# An antibody Fv against the strands of a lactococcin 972 family bacteriocin

A surface built from β-strands poses a mixed chemical problem: nonpolar side chains lie beside charges and backbone groups, and any polar group stripped of water needs a new partner. Here the surface belongs to a lactococcin 972 family bacteriocin from Streptomyces, and the binder is an antibody Fv. Every structure and binding outcome comes from prediction, not measurement.

Target: MAKVAVTASVLLAGMAVATPAQAASGVTRGHIGCFNYSYGDGISTTTVYFHNICKHTATINIWWKDGRIDYMRAATVKANGKGHLKHTGSIKSIYG

Starting Fv: VH: QVQLVESGGGVVKPGGSLRVSCVVSGFTFSAYWMHWVRQAPGKGLEWVSSINQNGSYTNYAESVKGRFTISRDNAKNSLYLQMNSLRAEDTAVYYCARIRLTDNDYYADDPWGQGTLVTVSS VL: QAVVTQPPSVSGAPGQRVIISCTGSGSNIGPGDEVHWYQQLPGTAPKLLIYGNNKRASGVPDRFSGSKSGTSASLAITGLQAEDEADYYCQSVGRNNVIVFGGGTKLTVL

Modelled complex:
């Protein structure tokens, strides 16, 4: 029976990949300028972990939103250095 | 050796304008946030303004918003504070500083300059 | 404005322990907010002493320590020495990205 071809055609036709219906809040990963970064969904606080993959000192700038209030923090990180920044709220934006 | 050298202080009348400058050496200026902090004679430290590494973000104390402008020229390793509509309460020593606000991996040293005195007097 | 409060002065004899407090509110010393400490010797620019609540800057002896609990922070100095006589400032970051210094504490060594 040709039912497998229809199923494979739908998946091969680039249908959106189904995500697990019960997938927990996941880790967000990204790259900006010299930095690879990651953070999870915090309940009341969010910690951003980062790695300066450049061969020179660079600064990462992170904005949190906690209700209507924005908070910003920065870290200056040596070449190949790692670090983290934590604050109340969720991530609004990250600049490198 | 890290150096921060402020200049441009002096005496100015209320309502006047003055620009103070800071020239840095001994570190990669363009990689760091820079700050102005002031100290009135006999008083405590007061944060004035901050600028990020490329100048795309600036922030000001409420007491100076709309009157002061922070800027930088990374090619000249220089930080600036343009002060307009000066008031008596702006009288202070102005410090150029590389203040770290957070993070534990590289903050073993956080140099300040020697300061430049601004006096606002009738 | 945001206000962070320090006692105006503290004193102690050589060898003793002193504690300098830094009291704020949830809007300037709340969860996730860090407190930093500066030492200012007479006639000099401030020098970073403690950062990130409890980390010592380069060259700072381990008799200096910092802590944070709730909306307050403390600087403790043990084994007090004459050269510790200085002004001490705490610094936090308040709401809307303002930077807040405490009013300063003059430490006198008796």
């Amino acid at each position: 029976m040709a039912k497998v071809a229809v199923t494979a055609s739908v998946l091969l036709a680039g249908m959106a990949v189904a995500t697990p219906a019960q997938a927990a809040s996941g880790v967000t990963r990204g790259h900006i300028g010299c930095f690879n970064y990651s953070y999870g969904d915090g309940i009341s606080t969010t910690t951003v972990y980062f790695h300066n993959i450049c061969k020179h000192t660079a600064t990462i700038n992170i904005w949190w939103k906690d209700g209507r209030i924005d908070y910003m923090r920065a870290a200056t990180v040596k070449a190949n250095g790692k670090g983290h920044l934590k604050h109340t709220g969720s991530i609004k934006s990250i600049y490198g | 050796q890290v150096q921060l050298v402020e200049s441009g202080g002096g005496v100015v009348k209320p309502g006047g304008s003055l620009r103070v400058s800071c020239v840095v050496s001994g570190f990669t200026f363009s990689a760091y946030w820079m700050h102005w902090v002031r100290q009135a004679p006999g008083k405590g430290l007061e944060w004035v303004s901050s600028i990020n590494q490329n100048g795309s973000y600036t922030n000001y104390a409420e007491s100076v918003k709309g009157r002061f402008t922070i800027s930088r020229d990374n090619a000249k390793n220089s930080l600036y504070l343009q002060m307009n509509s000066l008031r008596a309460e702006d009288t202070a020593v102005y410090y150029c500083a590389r203040i770290r606000l957070t993070d534990n991996d590289y903050y073993a040293d956080d140099p300040w300059g020697q300061g430049t005195l601004v006096t606002v007097s009738s | 404005q945001a206000v962070v409060t320090q006692p105006p002065s503290v004193s102690g004899a050589p060898g003793q322990r002193v504690i300098i407090s830094c009291t704020g509110s949830g809007s300037n010393i709340g969860p996730g907010d860090e407190v930093h400490w500066y030492q200012q010797l007479p006639g000099t620019a401030p020098k970073l002493l403690i950062y990130g609540n409890n980390k010592r800057a380069s060259g700072v002896p381990d008799r200096f320590s910092g802590s944070k609990s709730g909306t307050s922070a403390s600087l403790a100095i043990t084994g007090l020495q004459a050269e510790d006589e200085a002004d001490y400032y705490c610094q936090s970051v308040g709401r809307n990205n303002v930077i807040v210094f405490g009013g300063g504490t003059k430490l006198t060594v008796l």

Numbering is sequential along each chain and follows no antibody scheme. Binder residues are marked heavy or light, and unmarked residues belong to the target. Each design is made from the baseline, the best sequence so far.

## Heavy CDR-H1 and the surrounding loops

Design 1 combines heavy A31Q, heavy Q53S and light P31A. Heavy A31 rests against T57, both heavy residues hydrogen-bond to T59, and light P31 grazes T88. The predicted effect on binding is strongly detrimental. No reliable pose emerges, although serine may be too short to reach the T59 backbone as glutamine does.

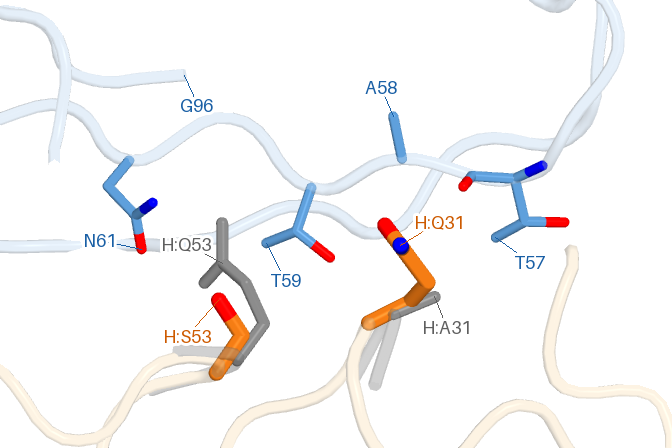
Heavy A31Q and Q53S near T57, T59 and N61, with old side chains gray, new ones orange and target residues blue. Each close-up shows one of several predicted models, with close polar atoms joined by dashes; only those that persist from model to model count as bonds in the text.

Design 2 carries heavy A31K, Y32Q and D103W. The alanine meets T57 and T59, the tyrosine lies against T57 and T76, and the aspartate has no steady partner. All told, the variant is predicted to bind more weakly. Its placement is uncertain, so contacts cannot explain the loss.

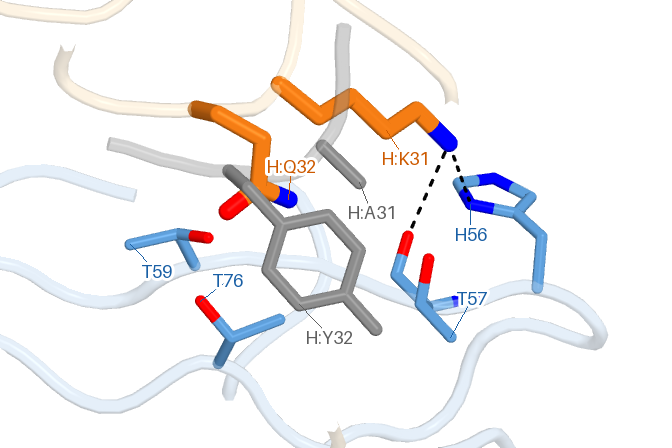
Heavy A31K and Y32Q beside T57, T59 and T76.

Design 3 introduces heavy Q53T and N104T with light D33Y and R95Y. Heavy Q53 bonds to T59, heavy N104 brushes H84, light D33 pairs with R73 and H87, and light R95 touches I69. With these mutations, engagement will likely be severely impaired. The pose is unresolved, but removing the acid that faces R73 is one plausible cost.

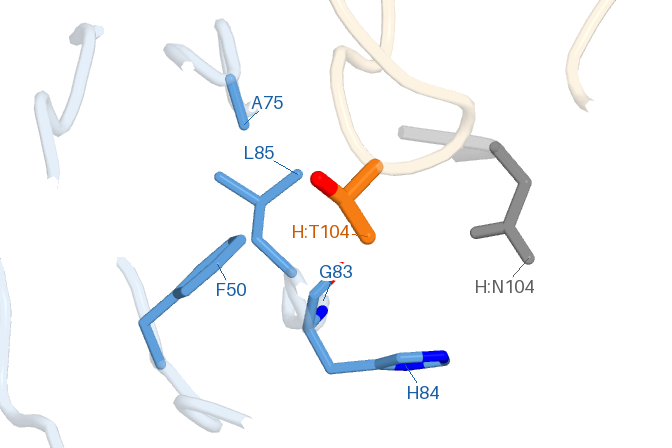
Heavy N104T, overlaid on the earlier pose, near F50, A75 and H84.

Design 4 makes heavy A31P, at the contact with T57 and T59, plus light P31G and G32D, where the old residues skim T88 and K86. Predicted binding goes up, and this becomes the baseline. Heavy P31 keeps the alanine's contacts, light G31 has no steady partner, light D32 only grazes K86, and light V93 leaves R73. The contacts offer no clear explanation, though proline may stiffen CDR-H1 usefully.

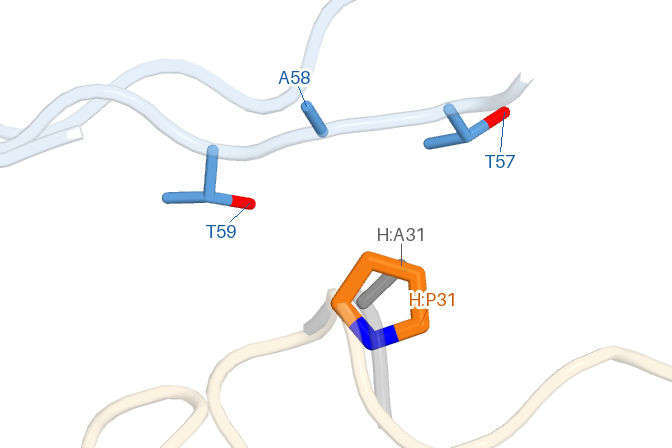
Heavy A31P beside T57, A58 and T59.

Design 5 brings heavy W33L, D103Y and Y107N. The tryptophan bonds to N61 and covers M72 and A74, the aspartate is unengaged, and the tyrosine skims T76. Against the baseline, the variant wins on predicted affinity and is carried forward. Heavy L33 keeps only A74, and the other new residues make no steady contact. Heavy N52 now bonds to N61 and light V93 returns to R73, while heavy N104 loses a bond to the H84 backbone. The smaller leucine may let neighboring loops settle.

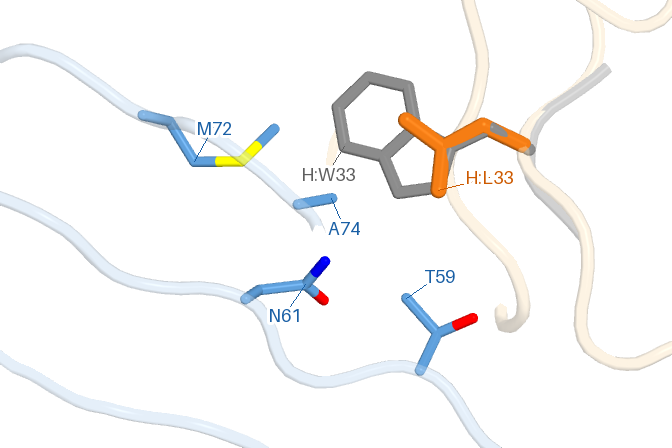
Heavy W33L among T59, N61, M72 and A74.

Design 6 joins heavy P31T to light D32T and R95S. The proline contacts T57, A58 and T59, the aspartate lies against K86, and the arginine brushes I69. The modelled effect on binding is detrimental. Heavy T31 loses A58, light T32 only skims K86, and light S95 grazes Y71, suggesting a looser fit.

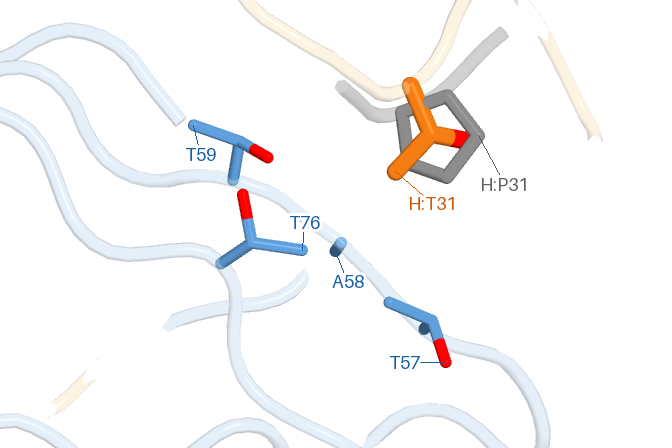
Heavy P31T with T57, A58, T59 and T76.

## Heavy CDR-H3 and the strands around A74

Design 7 carries heavy Y57R, N104L and Y106Q. The old residues respectively cover W63 and M72, bond to the T76 backbone, and lean on K78. Overall, the variant is expected to bind more weakly. Heavy R57 trades M72 for Y95, heavy L104 reaches F50 and G83, and heavy Q106 releases K78. Light CDR-L1 gains contacts at H87 and T88, but the losses, including hydrogen bonds elsewhere to N61 and R73, may outweigh them.

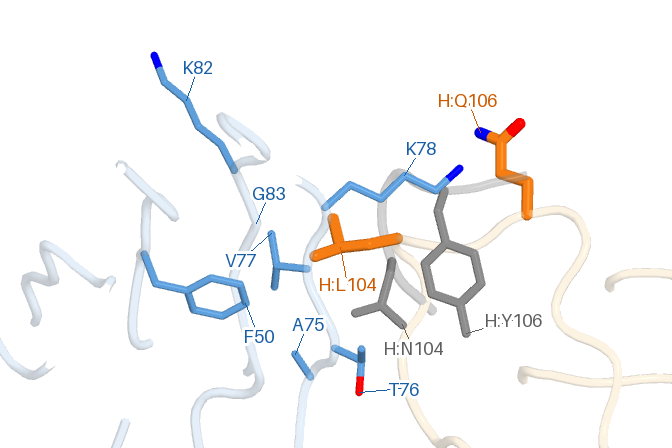
Heavy N104L and Y106Q near F50, T76, K78 and G83.

Design 8 pairs heavy Q53Y with heavy T102Y. The glutamine bonds to T59 and N61, and the threonine sits against L85. If the binder takes on both, its engagement will likely be greatly impaired. No dependable pose is found; the rings may be too bulky for these sites.

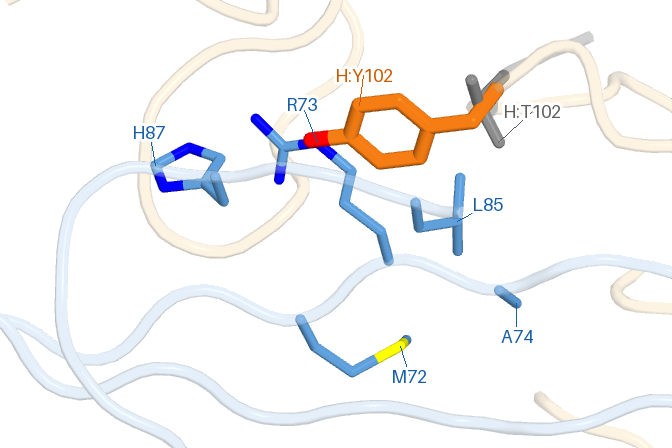
Heavy T102Y, overlaid on the earlier pose, near R73, A74 and L85.

Design 9 makes heavy T102Q and Y106D, replacing residues that touch L85 and K78. Computed binding rises, and both mutations enter the baseline. Heavy Q102 retains L85, while heavy D106 has no steady contact. Longer-range attraction to K78 is conceivable, but the contacts do not explain the gain.

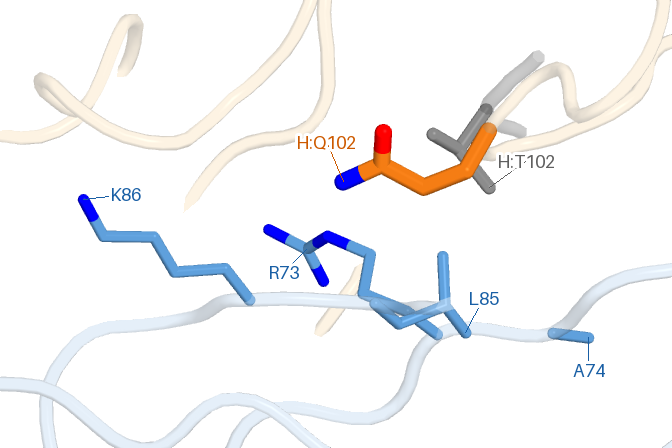
Heavy T102Q beside R73, A74, L85 and K86.

Design 10 combines heavy L33F, at the A74 contact, with light D33N, at the salt bridge to R73. It loses to the baseline on predicted affinity. Heavy F33 adds T59, N61 and M72, whereas light N33 disengages. The missing charge pair may cost more than the ring returns, or the ring may itself be unhelpful.

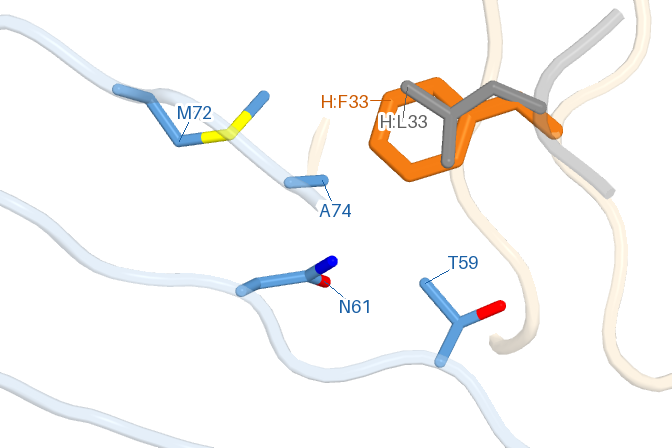
Heavy L33F among T59, N61, M72 and A74.

Design 11 introduces heavy P31V, Q102S and N104F with light I99L. The proline meets T57 and T59, the glutamine touches L85, the asparagine skims F50, A75, G83 and H84, and the isoleucine has no target partner. The predicted effect is favorable, and all four are retained.

Heavy F104 nestles against F50, A75, V77, K82 and G83, heavy S102 bonds to the A74 backbone, and heavy V31 adds A58. Nearby, heavy Y103 engages L85 and K86, and heavy D106 pairs backbone to backbone with T76. Burying a ring on this largely nonpolar patch plausibly seats the whole loop, although no mutation is isolated.

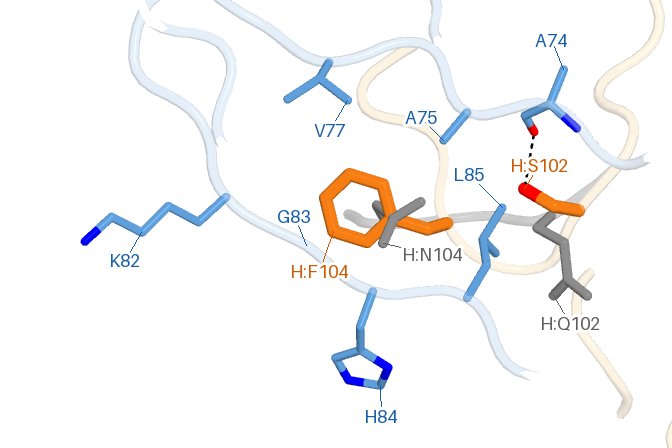
Heavy N104F and Q102S with A74, A75, V77, G83 and L85.

Design 12 carries heavy S56A, Y57F, L101R and D105G. The tyrosine covers W63 and M72. More lightly, the serine touches G14, M15 and Y95, the leucine M72 through A74, and the aspartate T76. All told, the variant is predicted to bind far more weakly. Its pose is uncertain, so repulsion between heavy R101 and target R73 remains a conjecture.

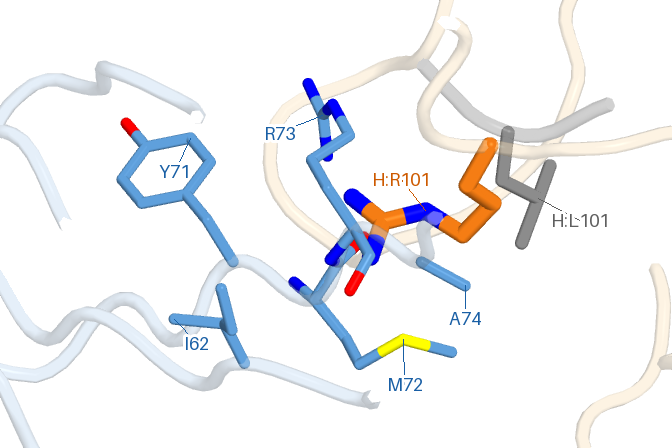
Heavy L101R, overlaid on the earlier pose, near M72, R73 and A74.

## The F50 patch and the surroundings of R73

Design 13 makes heavy Y57W, heavy F104V and light D33E. The old residues respectively cover W63 and M72, occupy the F50 patch, and pair with R73 and H87. With these changes, engagement will likely be sharply impaired. The tryptophan and glutamate keep the same partners, but heavy V104 reaches only F50 and A75. Despite new packing at R73 and K86, heavy N52 and S102 lose hydrogen bonds and heavy Y103 leaves L85. Valine may be too small to hold CDR-H3 in place.

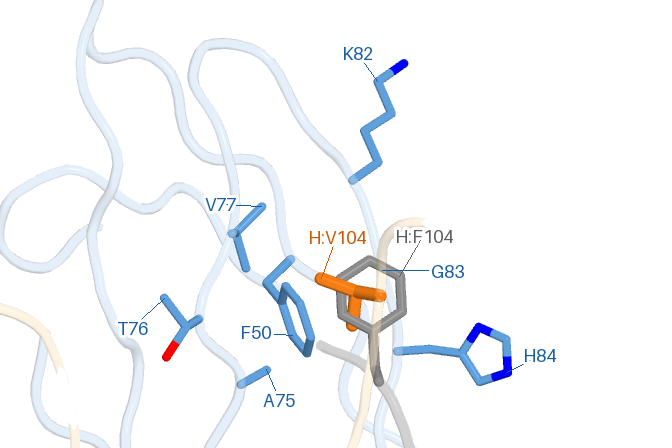
Heavy F104V among F50, A75, V77, K82 and G83.

Design 14 combines heavy Q53L and N107H with light D33Y and E34D. The glutamine bonds to T59 and N61, the asparagine grazes T76, and both acids form salt bridges with R73. Predicted binding drops steeply. Heavy L53 touches T59 without hydrogen bonds, heavy H107 is unengaged, and heavy S102 and Y103 leave L85. Light Y33 lies against R73 and still bonds to H87, while light D34 scarcely reaches R73. Losing both salt bridges and the glutamine's bonds probably contributes.

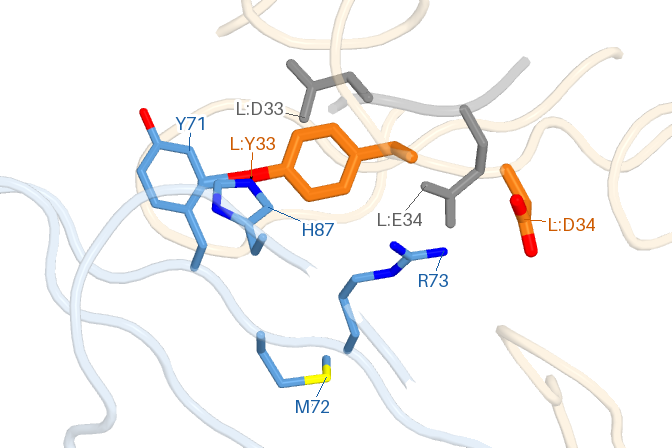
Light D33Y and E34D near Y71, M72, R73 and H87.

Design 15 carries heavy Q53L, S102M and F104T. The glutamine bonds to T59 and N61, the serine to the A74 backbone, and the phenylalanine covers the F50 patch. Against the baseline, the variant loses heavily on computed affinity. It cannot be placed reliably, but it gives up two hydrogen-bonding side chains and a ring, any of which could matter.

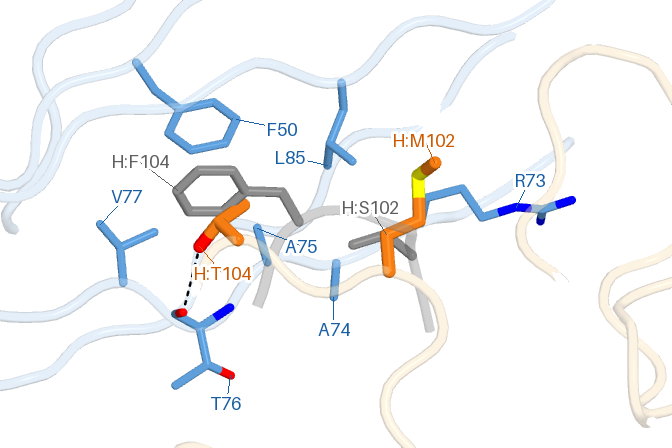
Heavy F104T and S102M with F50, A74, A75, V77 and L85.

Design 16 introduces light D33P, V93T and N97D. The aspartate pairs with R73 and H87, the valine also holds R73, and the asparagine lies along Y71 and M72. The modelled effect is strongly detrimental. Light P33 and T93 merely brush R73, and heavy Y103 and D106 lose contacts. Light D97 forms a new salt bridge with R73, which apparently cannot replace the original arrangement.

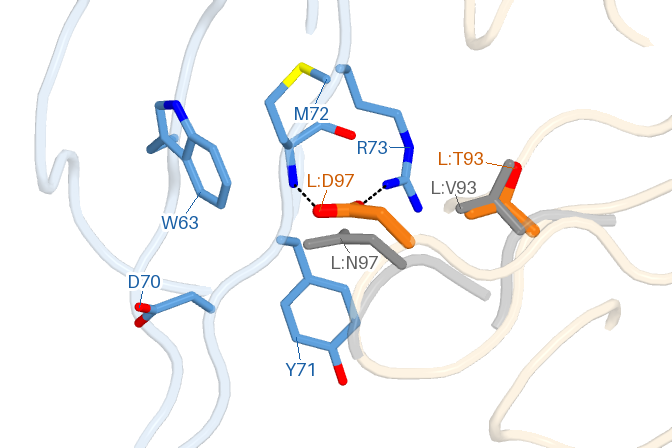
Light N97D and V93T beside Y71, M72 and R73.

Design 17 pairs heavy S102A, at the contact with A74 and L85, with heavy F104P, on the F50 patch. Overall, the variant is expected to bind much more weakly. Heavy A102 touches R73 and loses the A74 bond, while heavy P104 meets F50, A75 and L85 but not V77, K82 or G83. Heavy Y103 and D106 also lose bonds to the target backbone, suggesting a reshaped loop.

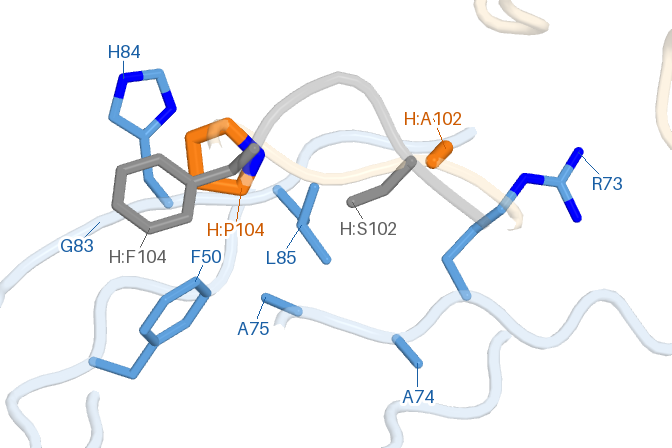
Heavy F104P and S102A near F50, R73, A74, A75 and L85.

## The whole interface

The best sequence is design 11, predicted to bind far better than the start. It accumulates heavy A31V, W33L, T102S, D103Y, N104F, Y106D and Y107N, with light P31G, G32D and I99L.

Final Fv: VH: QVQLVESGGGVVKPGGSLRVSCVVSGFTFSVYLMHWVRQAPGKGLEWVSSINQNGSYTNYAESVKGRFTISRDNAKNSLYLQMNSLRAEDTAVYYCARIRLSYFDDNADDPWGQGTLVTVSS VL: QAVVTQPPSVSGAPGQRVIISCTGSGSNIGGDDEVHWYQQLPGTAPKLLIYGNNKRASGVPDRFSGSKSGTSASLAITGLQAEDEADYYCQSVGRNNVLVFGGGTKLTVL

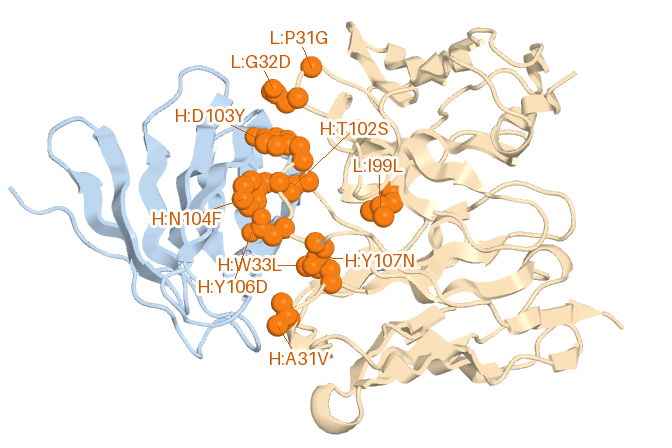
The final complex, with the target pale blue, the binder pale orange and side chains that differ from the start as orange spheres.

Because mutations always come in groups, individual preferences are inferences. In CDR-H3, the predictions favor phenylalanine at heavy 104 to span F50, A75 and V77, and a small hydrogen-bond donor at heavy 102 for the A74 backbone. Heavy Y103 and D106 add further bonds to the target backbone. In the other heavy loops, the predictions favor compact nonpolar residues at heavy 31 and 33, amides at heavy 52 and 53 for N61 and T59, and tyrosine at heavy 57 over W63 and M72.

On the light chain, they favor acids at light 33 and 34 facing R73, supported by light V93 and N97. They disfavor designs that replace heavy Q53 or light D33, or that shrink heavy F104, even when new contacts appear elsewhere.